The starting design was a 123-residue nanobody modelled against a bacterial plasmid stabilization protein, with CDR1 lying along a target loop and CDR2 and CDR3 resting mainly on the target's strands. All structures and effects described here come from computational prediction rather than measurement, and real binding may differ.

Target sequence: MSNFRIFETDEFKKKLDKLSAKNRKLITSKLKDYVYPQLKENPFWGTNVKKLNEYDPDTWRYRMGKYRIFYSIGKEDDIIYILTIEARKDAYKKKG

Starting nanobody: QVQLVESGGGLVQPGGSLRLSCAASGRGKIPLSVNWVRQPPGKGLEWVSGILLPVGSTVYADSVEGRFTIIRDNDKKMVYLQMTSLKTEDTAVYYCAKDKLGYINRGRGLDSEGQGTQVTVSS

This is the structural model for those sequences.
Amino acid sequence: MSNFRIFETDEFKKKLDKLSAKNRKLITSKLKDYVYPQLKENPFWGTNVKKLNEYDPDTWRYRMGKYRIFYSIGKEDDIIYILTIEARKDAYKKKG
Amino acid sequence: QVQLVESGGGLVQPGGSLRLSCAASGRGKIPLSVNWVRQPPGKGLEWVSGILLPVGSTVYADSVEGRFTIIRDNDKKMVYLQMTSLKTEDTAVYYCAKDKLGYINRGRGLDSEGQGTQVTVSS
């Protein structure tokens, strides 16, 4: 498969900046060491990857522990656009 | 091919409120993001706000943060811009637009498809 490149959007960077320094460092390390290498090899499917079928452009979600990362893929440039990061609601509070 | 059509503009006094509507029509998938942009008289397009629809994440330009709110209604395929504490500098033609790459694009690569809706803030 093609070798994809990562582009972190301004929204994603701002979300990271709002996290505590400890969490930001942990997340950044996981992204660099595990998530981005996986996505660069195959962003369309794999462990923790889910495609969201109802959106245009096509959108995927990567589950990273307590967080979800949403991304899209540029069809003509092989760039993975990291759109945002969101904490799972149940990771902060009980369900219900 | 989903098309975005805005409406709800009007004449209001400073300090007033107004809610703009952005309707998605036609067949096709849901736009990943919806952005509000505006064109003040004699000026270029200015990005106002955006929403990433899968998560509901919203972002605002500094000039409107705290005064404007994006609201979504997925059942009606509507996105609204609730404007409060309006100022004369908010006077503009407002457009809702989608991004080809789906992220919230602060004024880069946005295509408006509608005629826009005029908002005039004047005493």
């Amino acid at each position: 498969m093609s070798n994809f490149r990562i582009f972190e959007t301004d929204e994603f960077k701002k979300k990271l900046d709002k996290l505590s320094a400890k969490n930001r460092k942990l997340i950044t390390s996981k992204l660099k060491d595990y998530v981005y290498p996986q996505l660069k090899e195959n962003p369309f499917w794999g462990t923790n990857v889910k495609k969201l079928n109802e959106y245009d452009p096509d959108t995927w979600r990567y589950r990273m522990g307590k967080y979800r990362i949403f991304y899209s893929i540029g069809k003509e440039d092989d760039i993975i656009y990291i759109l945002t990061i969101e904490a799972r609601k149940d990771a902060y509070k009980k369900k219900g | 091919q989903v098309q975005l059509v805005e409406s709800g503009g009007g004449l209001v006094q400073p300090g007033g409120s107004l809610r703009l509507s952005c309707a998605a029509s036609g067949r096709g998938k849901i736009p990943l993001s919806v952005n509000w942009v505006r064109q003040p008289p004699g000026k270029g397009l200015e990005w106002v706000s955006g929403i990433l629809l899968p998560v509901g994440s919203t972002v605002y330009a500094d000039s409107v943060e705290g005064r404007f709110t994006i609201i979504r209604d997925n059942d009606k395929k509507m996105v609204y811009l609730q404007m409060t504490s309006l100022k004369t500098e908010d006077t503009a033609v407002y457009y809702c637009a989608k991004d080809k790459l789906g992220y919230i694009n602060r004024g880069r690569g946005l295509d408006s498809e509608g005629q826009g809706t005029q908002v005039t803030v004047s005493s």

Numbering is sequential along each chain and follows no antibody scheme. In CDR1, Ile30 and Leu32 made backbone hydrogen bonds with the target loop at Glu54 and Asp56. In CDR2, Leu52, Pro54 and Val55 covered a patch formed by target Tyr55, Phe70, Thr84 and Glu86. In CDR3, Leu101 and Tyr103 leaned against target Tyr81.

The first variant, P31R in CDR1, was predicted to bind far more weakly. Binder Pro31 had only grazed target Tyr55 and Asp56, yet with arginine there the nanobody could not be placed reliably. Proline restricts the backbone, so it may have held its two hydrogen-bonding neighbours in position.

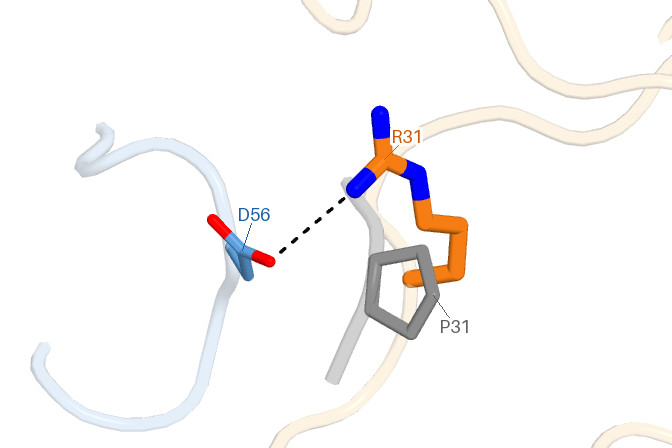
P31R beside target Asp56, with the old side chain in gray, the new one in orange and target residues in blue. Throughout, dashed lines are the polar contacts of just the one model drawn; only those that persist from model to model count as bonds in the text.

K100E, in CDR3, left the prediction essentially unchanged. The glutamate rested against target Pro57, which the lysine had hardly reached, while binder Tyr103 shifted from target Thr9 to Glu11 and binder Ile104 picked up target Phe7 and Thr9. This reshuffling brought no net benefit, so Lys100 stayed.

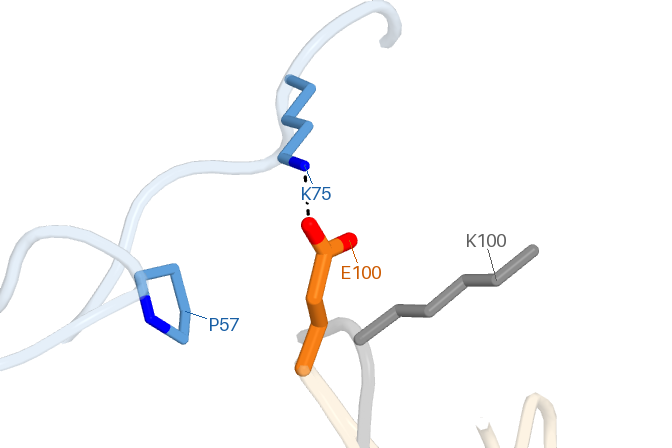
K100E with target Pro57 and Lys75.

Another charge reversal, K29E in CDR1, came out about level in the prediction. Packing against target Glu54, Tyr55 and Asp56 survived, but a salt bridge to target Asp58 gave way to like charges near Asp56 and Asp58. That bridge apparently contributed little. The mutation was not kept.

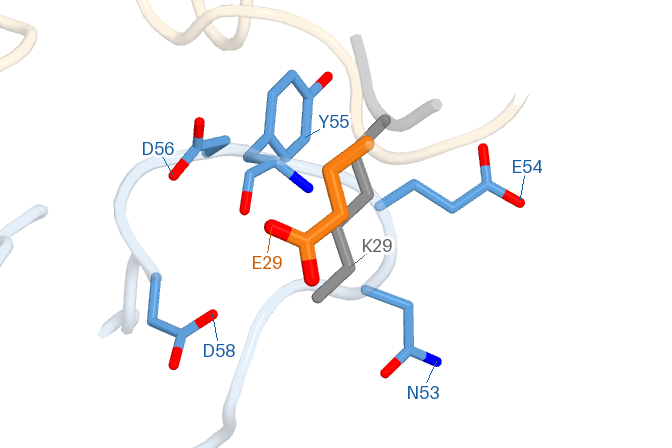
K29E alongside target Asn53, Glu54, Tyr55, Asp56 and Asp58.

With S57D in CDR2, the modelled interface improved. Serine had made only marginal contact with target Lys15, Thr84 and Glu86, whereas aspartate formed a salt bridge with Lys15 and a hydrogen bond to Thr84. A carboxylate seems well suited to this spot, where it can engage a helix lysine and a strand hydroxyl together. This became the best design so far.

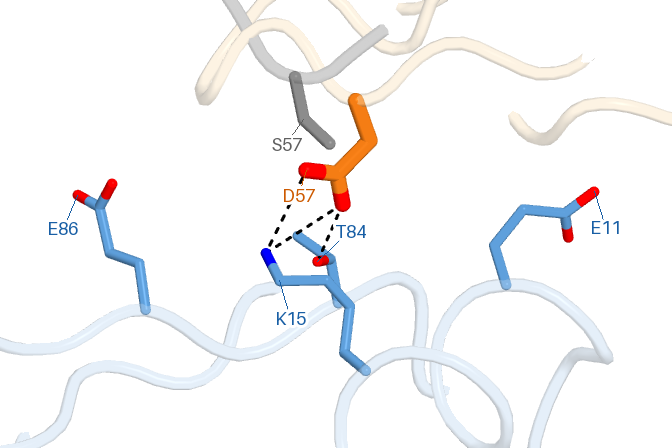
S57D among target Glu11, Lys15, Thr84 and Glu86.

On that background, L53Y in CDR2 made no appreciable difference to predicted binding. Tyrosine settled against target Tyr55, which leucine had merely brushed, but the added aromatic contact gave no advantage and Leu53 remained.

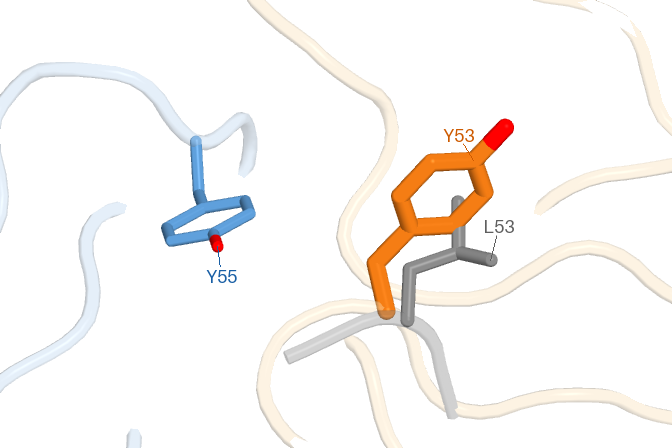
L53Y next to target Tyr55.

G102K in CDR3 was expected to hurt. Where glycine had scarcely met the target, lysine lay against Pro57, Gly74 and Tyr81, with a backbone hydrogen bond to Ser72 and a salt bridge to Glu76. However, binder Leu32, Leu101 and Tyr103 lost their contacts with target Tyr55, Tyr81 and Leu83, respectively. Fitting in a long side chain probably disturbed more than it added.

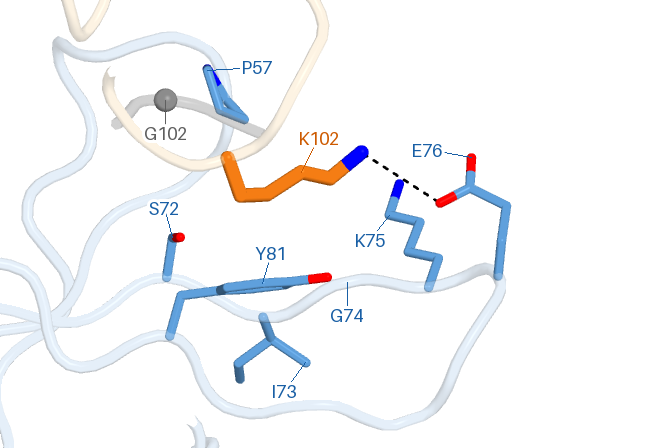
G102K with nearby target residues, including Pro57, Ser72, Gly74, Glu76 and Tyr81.

The CDR1 mutation L32V was predicted to bind about as well as the best design so far. The shorter valine gave up target Thr59 and Leu83 but kept Tyr55, Pro57 and the backbone hydrogen bond with Asp56. Those loop contacts may matter more than side-chain reach. Leucine was retained.

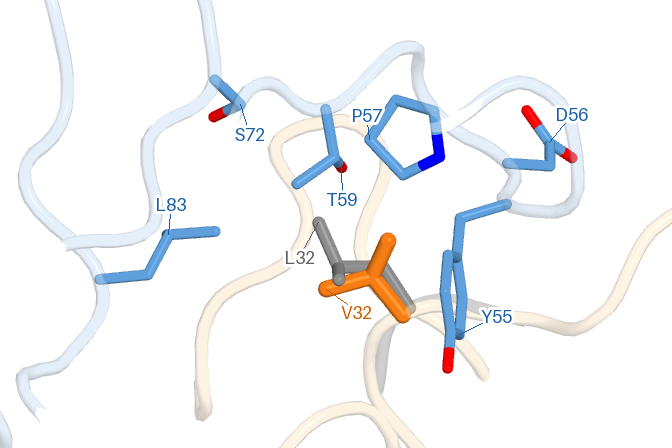
L32V with target Tyr55, Asp56, Pro57, Thr59, Ser72 and Leu83.

L101F in CDR3 neither helped nor hurt in the prediction and was set aside. Phenylalanine preserved the backbone hydrogen bond to target Ser72 and the contact with Tyr81. It also reached target Gly74, a gain perhaps offset by binder Tyr103 parting from target Leu83.

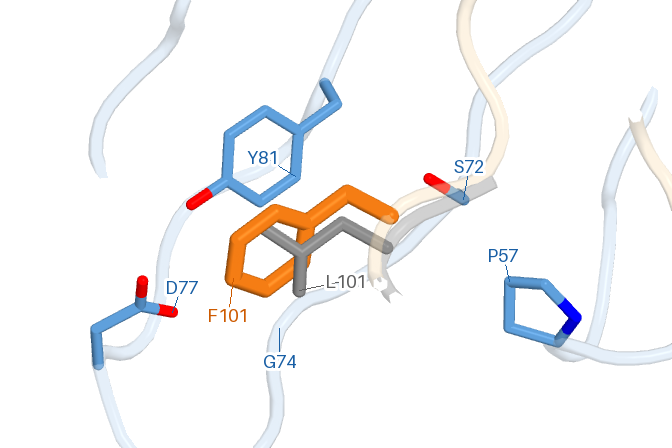
L101F near target Pro57, Ser72, Gly74, Asp77 and Tyr81.

With L52T in CDR2, the modelled interface deteriorated sharply. Leucine had been sitting against target Leu83 and Thr84, while threonine held no consistent contact. The smaller, more polar side chain probably could not supply the hydrophobic cover this strand needs.

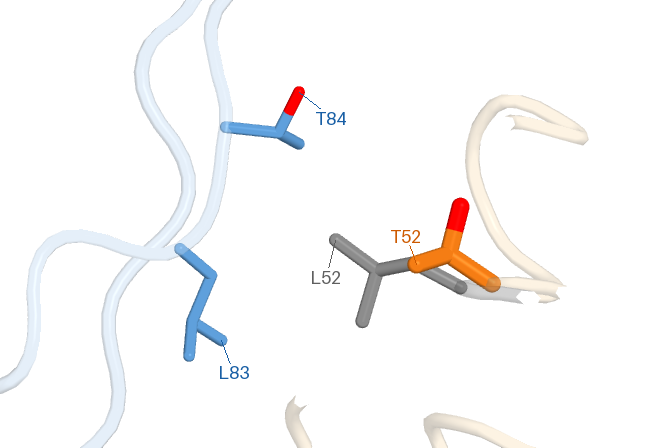
L52T opposite target Leu83 and Thr84.

Y103L in CDR3 came out ahead in the prediction. Tyrosine had touched target Thr9, Tyr81 and Leu83, and leucine kept only Tyr81. Elsewhere, binder Lys29 gained a hydrogen bond to the backbone of target Asn53. The local contacts do not explain the gain, though less bulk may have let the nanobody seat better. Y103L joined S57D in the best design so far.

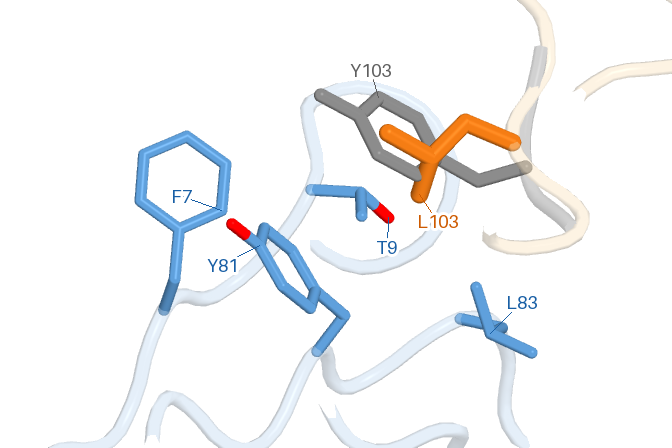
Y103L with target Phe7, Thr9, Tyr81 and Leu83.

K100P in CDR3 had little predicted effect and was not carried forward. Proline, like lysine, only skimmed target Pro57. Together with K100E, this suggested that the interface in these designs depended little on that side chain.

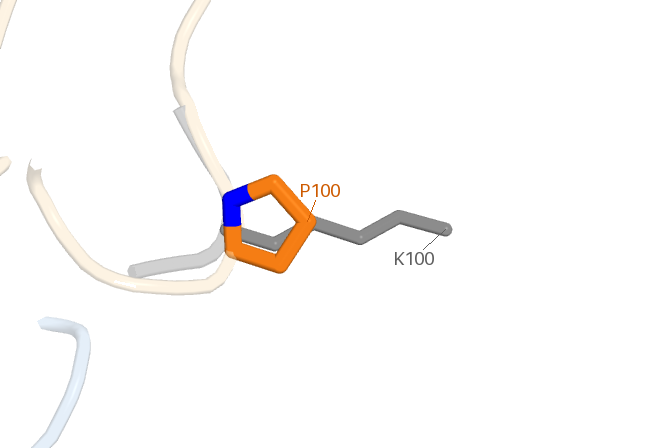
K100P, with no target residue close enough to be drawn.

Predicted binding also held steady with V55T in CDR2. Threonine, similar in shape to valine, stayed against target Phe70 and Glu86 but lost Thr84. A hydroxyl seemed tolerable here without being useful, so binder Val55 stayed.

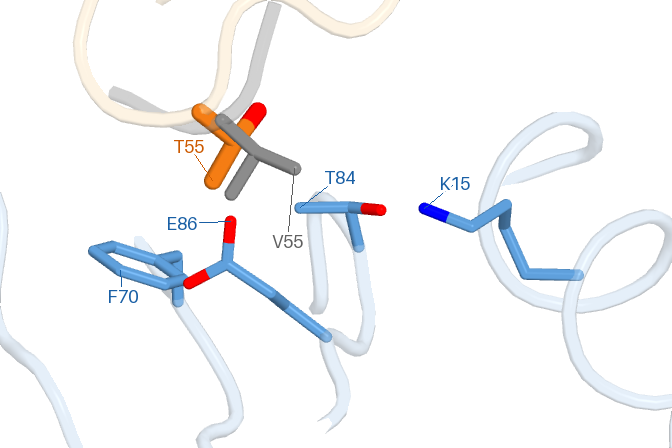
V55T near target Lys15, Phe70, Thr84 and Glu86.

The CDR2 variant L53M was predicted to bind more tightly. Methionine made the same glancing contact with target Tyr55 as leucine, and the new interaction lay elsewhere, in a salt bridge from binder Lys100 to target Glu76. The benefit may have been indirect, since contacts at the mutated position do not account for it. L53M was added to the best design so far.

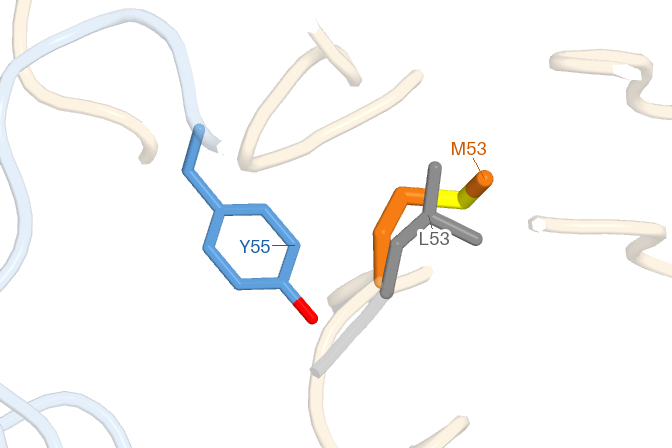
L53M beside target Tyr55.

P31K in CDR1 fell far behind in the prediction. As with arginine, replacing the proline that lightly touched target Tyr55 and Asp56 left no dependable binding arrangement. Both mutations removed the ring and introduced a long, positive side chain, so those two effects cannot be separated.

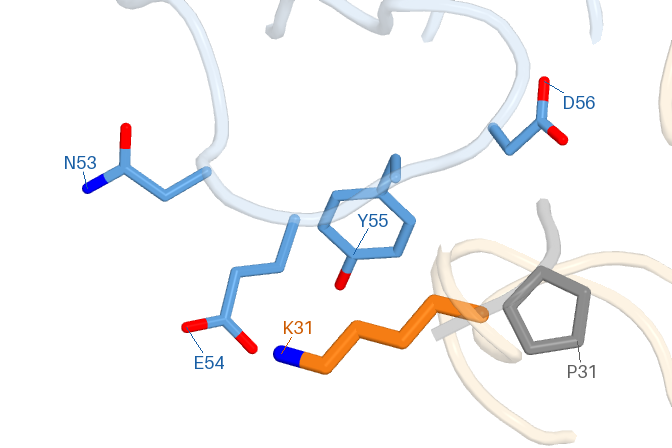
P31K along target Asn53, Glu54, Tyr55 and Asp56.

P54W in CDR2 was expected to hurt severely. Tryptophan kept proline's contacts with target Tyr55 and Phe70 and added Thr84, and binder Lys29 gained packing on the target loop. But binder Ile30, Leu52 and Val55 lost their packing against target Glu54, Leu83 and Phe70, respectively. The large ring, or the loss of proline's rigidity, probably displaced well-seated residues.

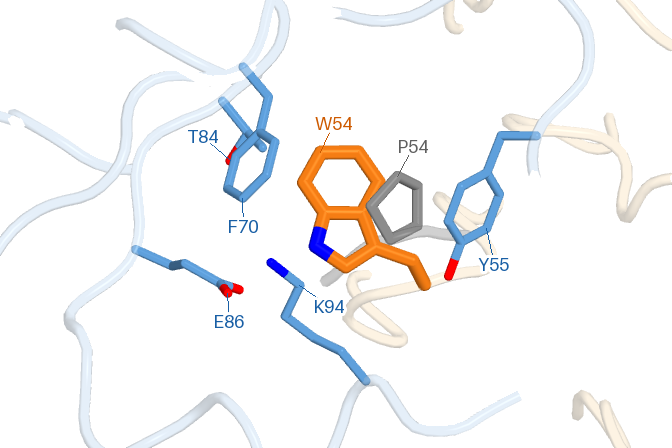
P54W with target Tyr55, Phe70, Thr84, Glu86 and Lys94.

The CDR2 variant D57Y was predicted to bind more weakly. Tyrosine lay against target Glu11 and Lys15 but gave up the salt bridge to Lys15 and the hydrogen bond to Thr84. Binder Lys98 also lost its salt bridge with target Asp56. Aspartate had now outdone both serine and tyrosine, which points to the value of its carboxylate.

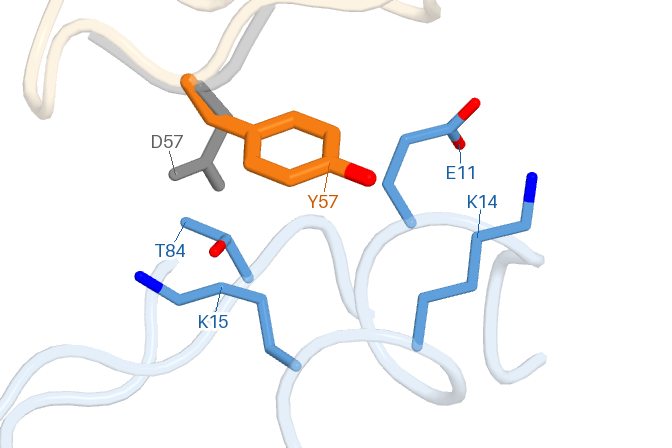
D57Y among target Glu11, Lys14, Lys15 and Thr84.

The best design overall carried L53M, S57D and Y103L. It was predicted to bind far more tightly than the starting nanobody, and its interface was modelled with confidence.

Final nanobody: QVQLVESGGGLVQPGGSLRLSCAASGRGKIPLSVNWVRQPPGKGLEWVSGILMPVGDTVYADSVEGRFTIIRDNDKKMVYLQMTSLKTEDTAVYYCAKDKLGLINRGRGLDSEGQGTQVTVSS

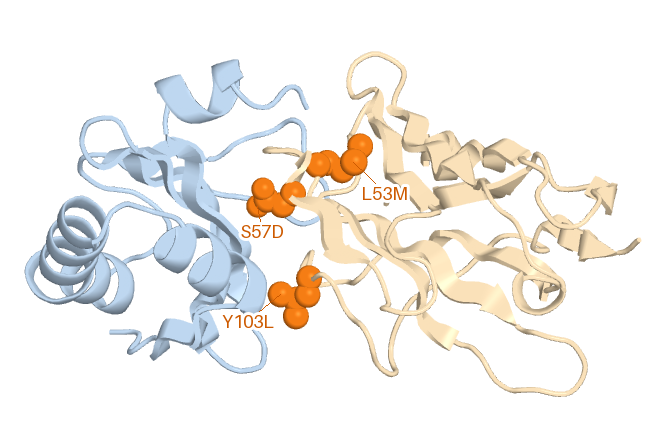
The whole final complex, with the target in pale blue, the binder in pale orange and the side chains that differ from the start as orange spheres.

For this target, the predictions favor a binder whose Ile30 and Leu32 pair their backbone with the target loop at Glu54 and Asp56, with Pro31 kept between them. In CDR2 they favor hydrophobic Leu52 over target Leu83 and Thr84, compact Pro54 and a valine-sized residue at 55 against target Phe70, methionine at 53, and aspartate at 57 facing target Lys15 and Thr84. In CDR3 they favor a hydrophobic residue at 101 with its backbone bonded to target Ser72, glycine at 102, and leucine over tyrosine at 103, against target Tyr81. They argue against long basic side chains at binder positions 31 and 102, a small polar one at 52, and large aromatics at 54 and 57. Extra bulk tended to fare poorly when its new contacts came at the expense of existing packing.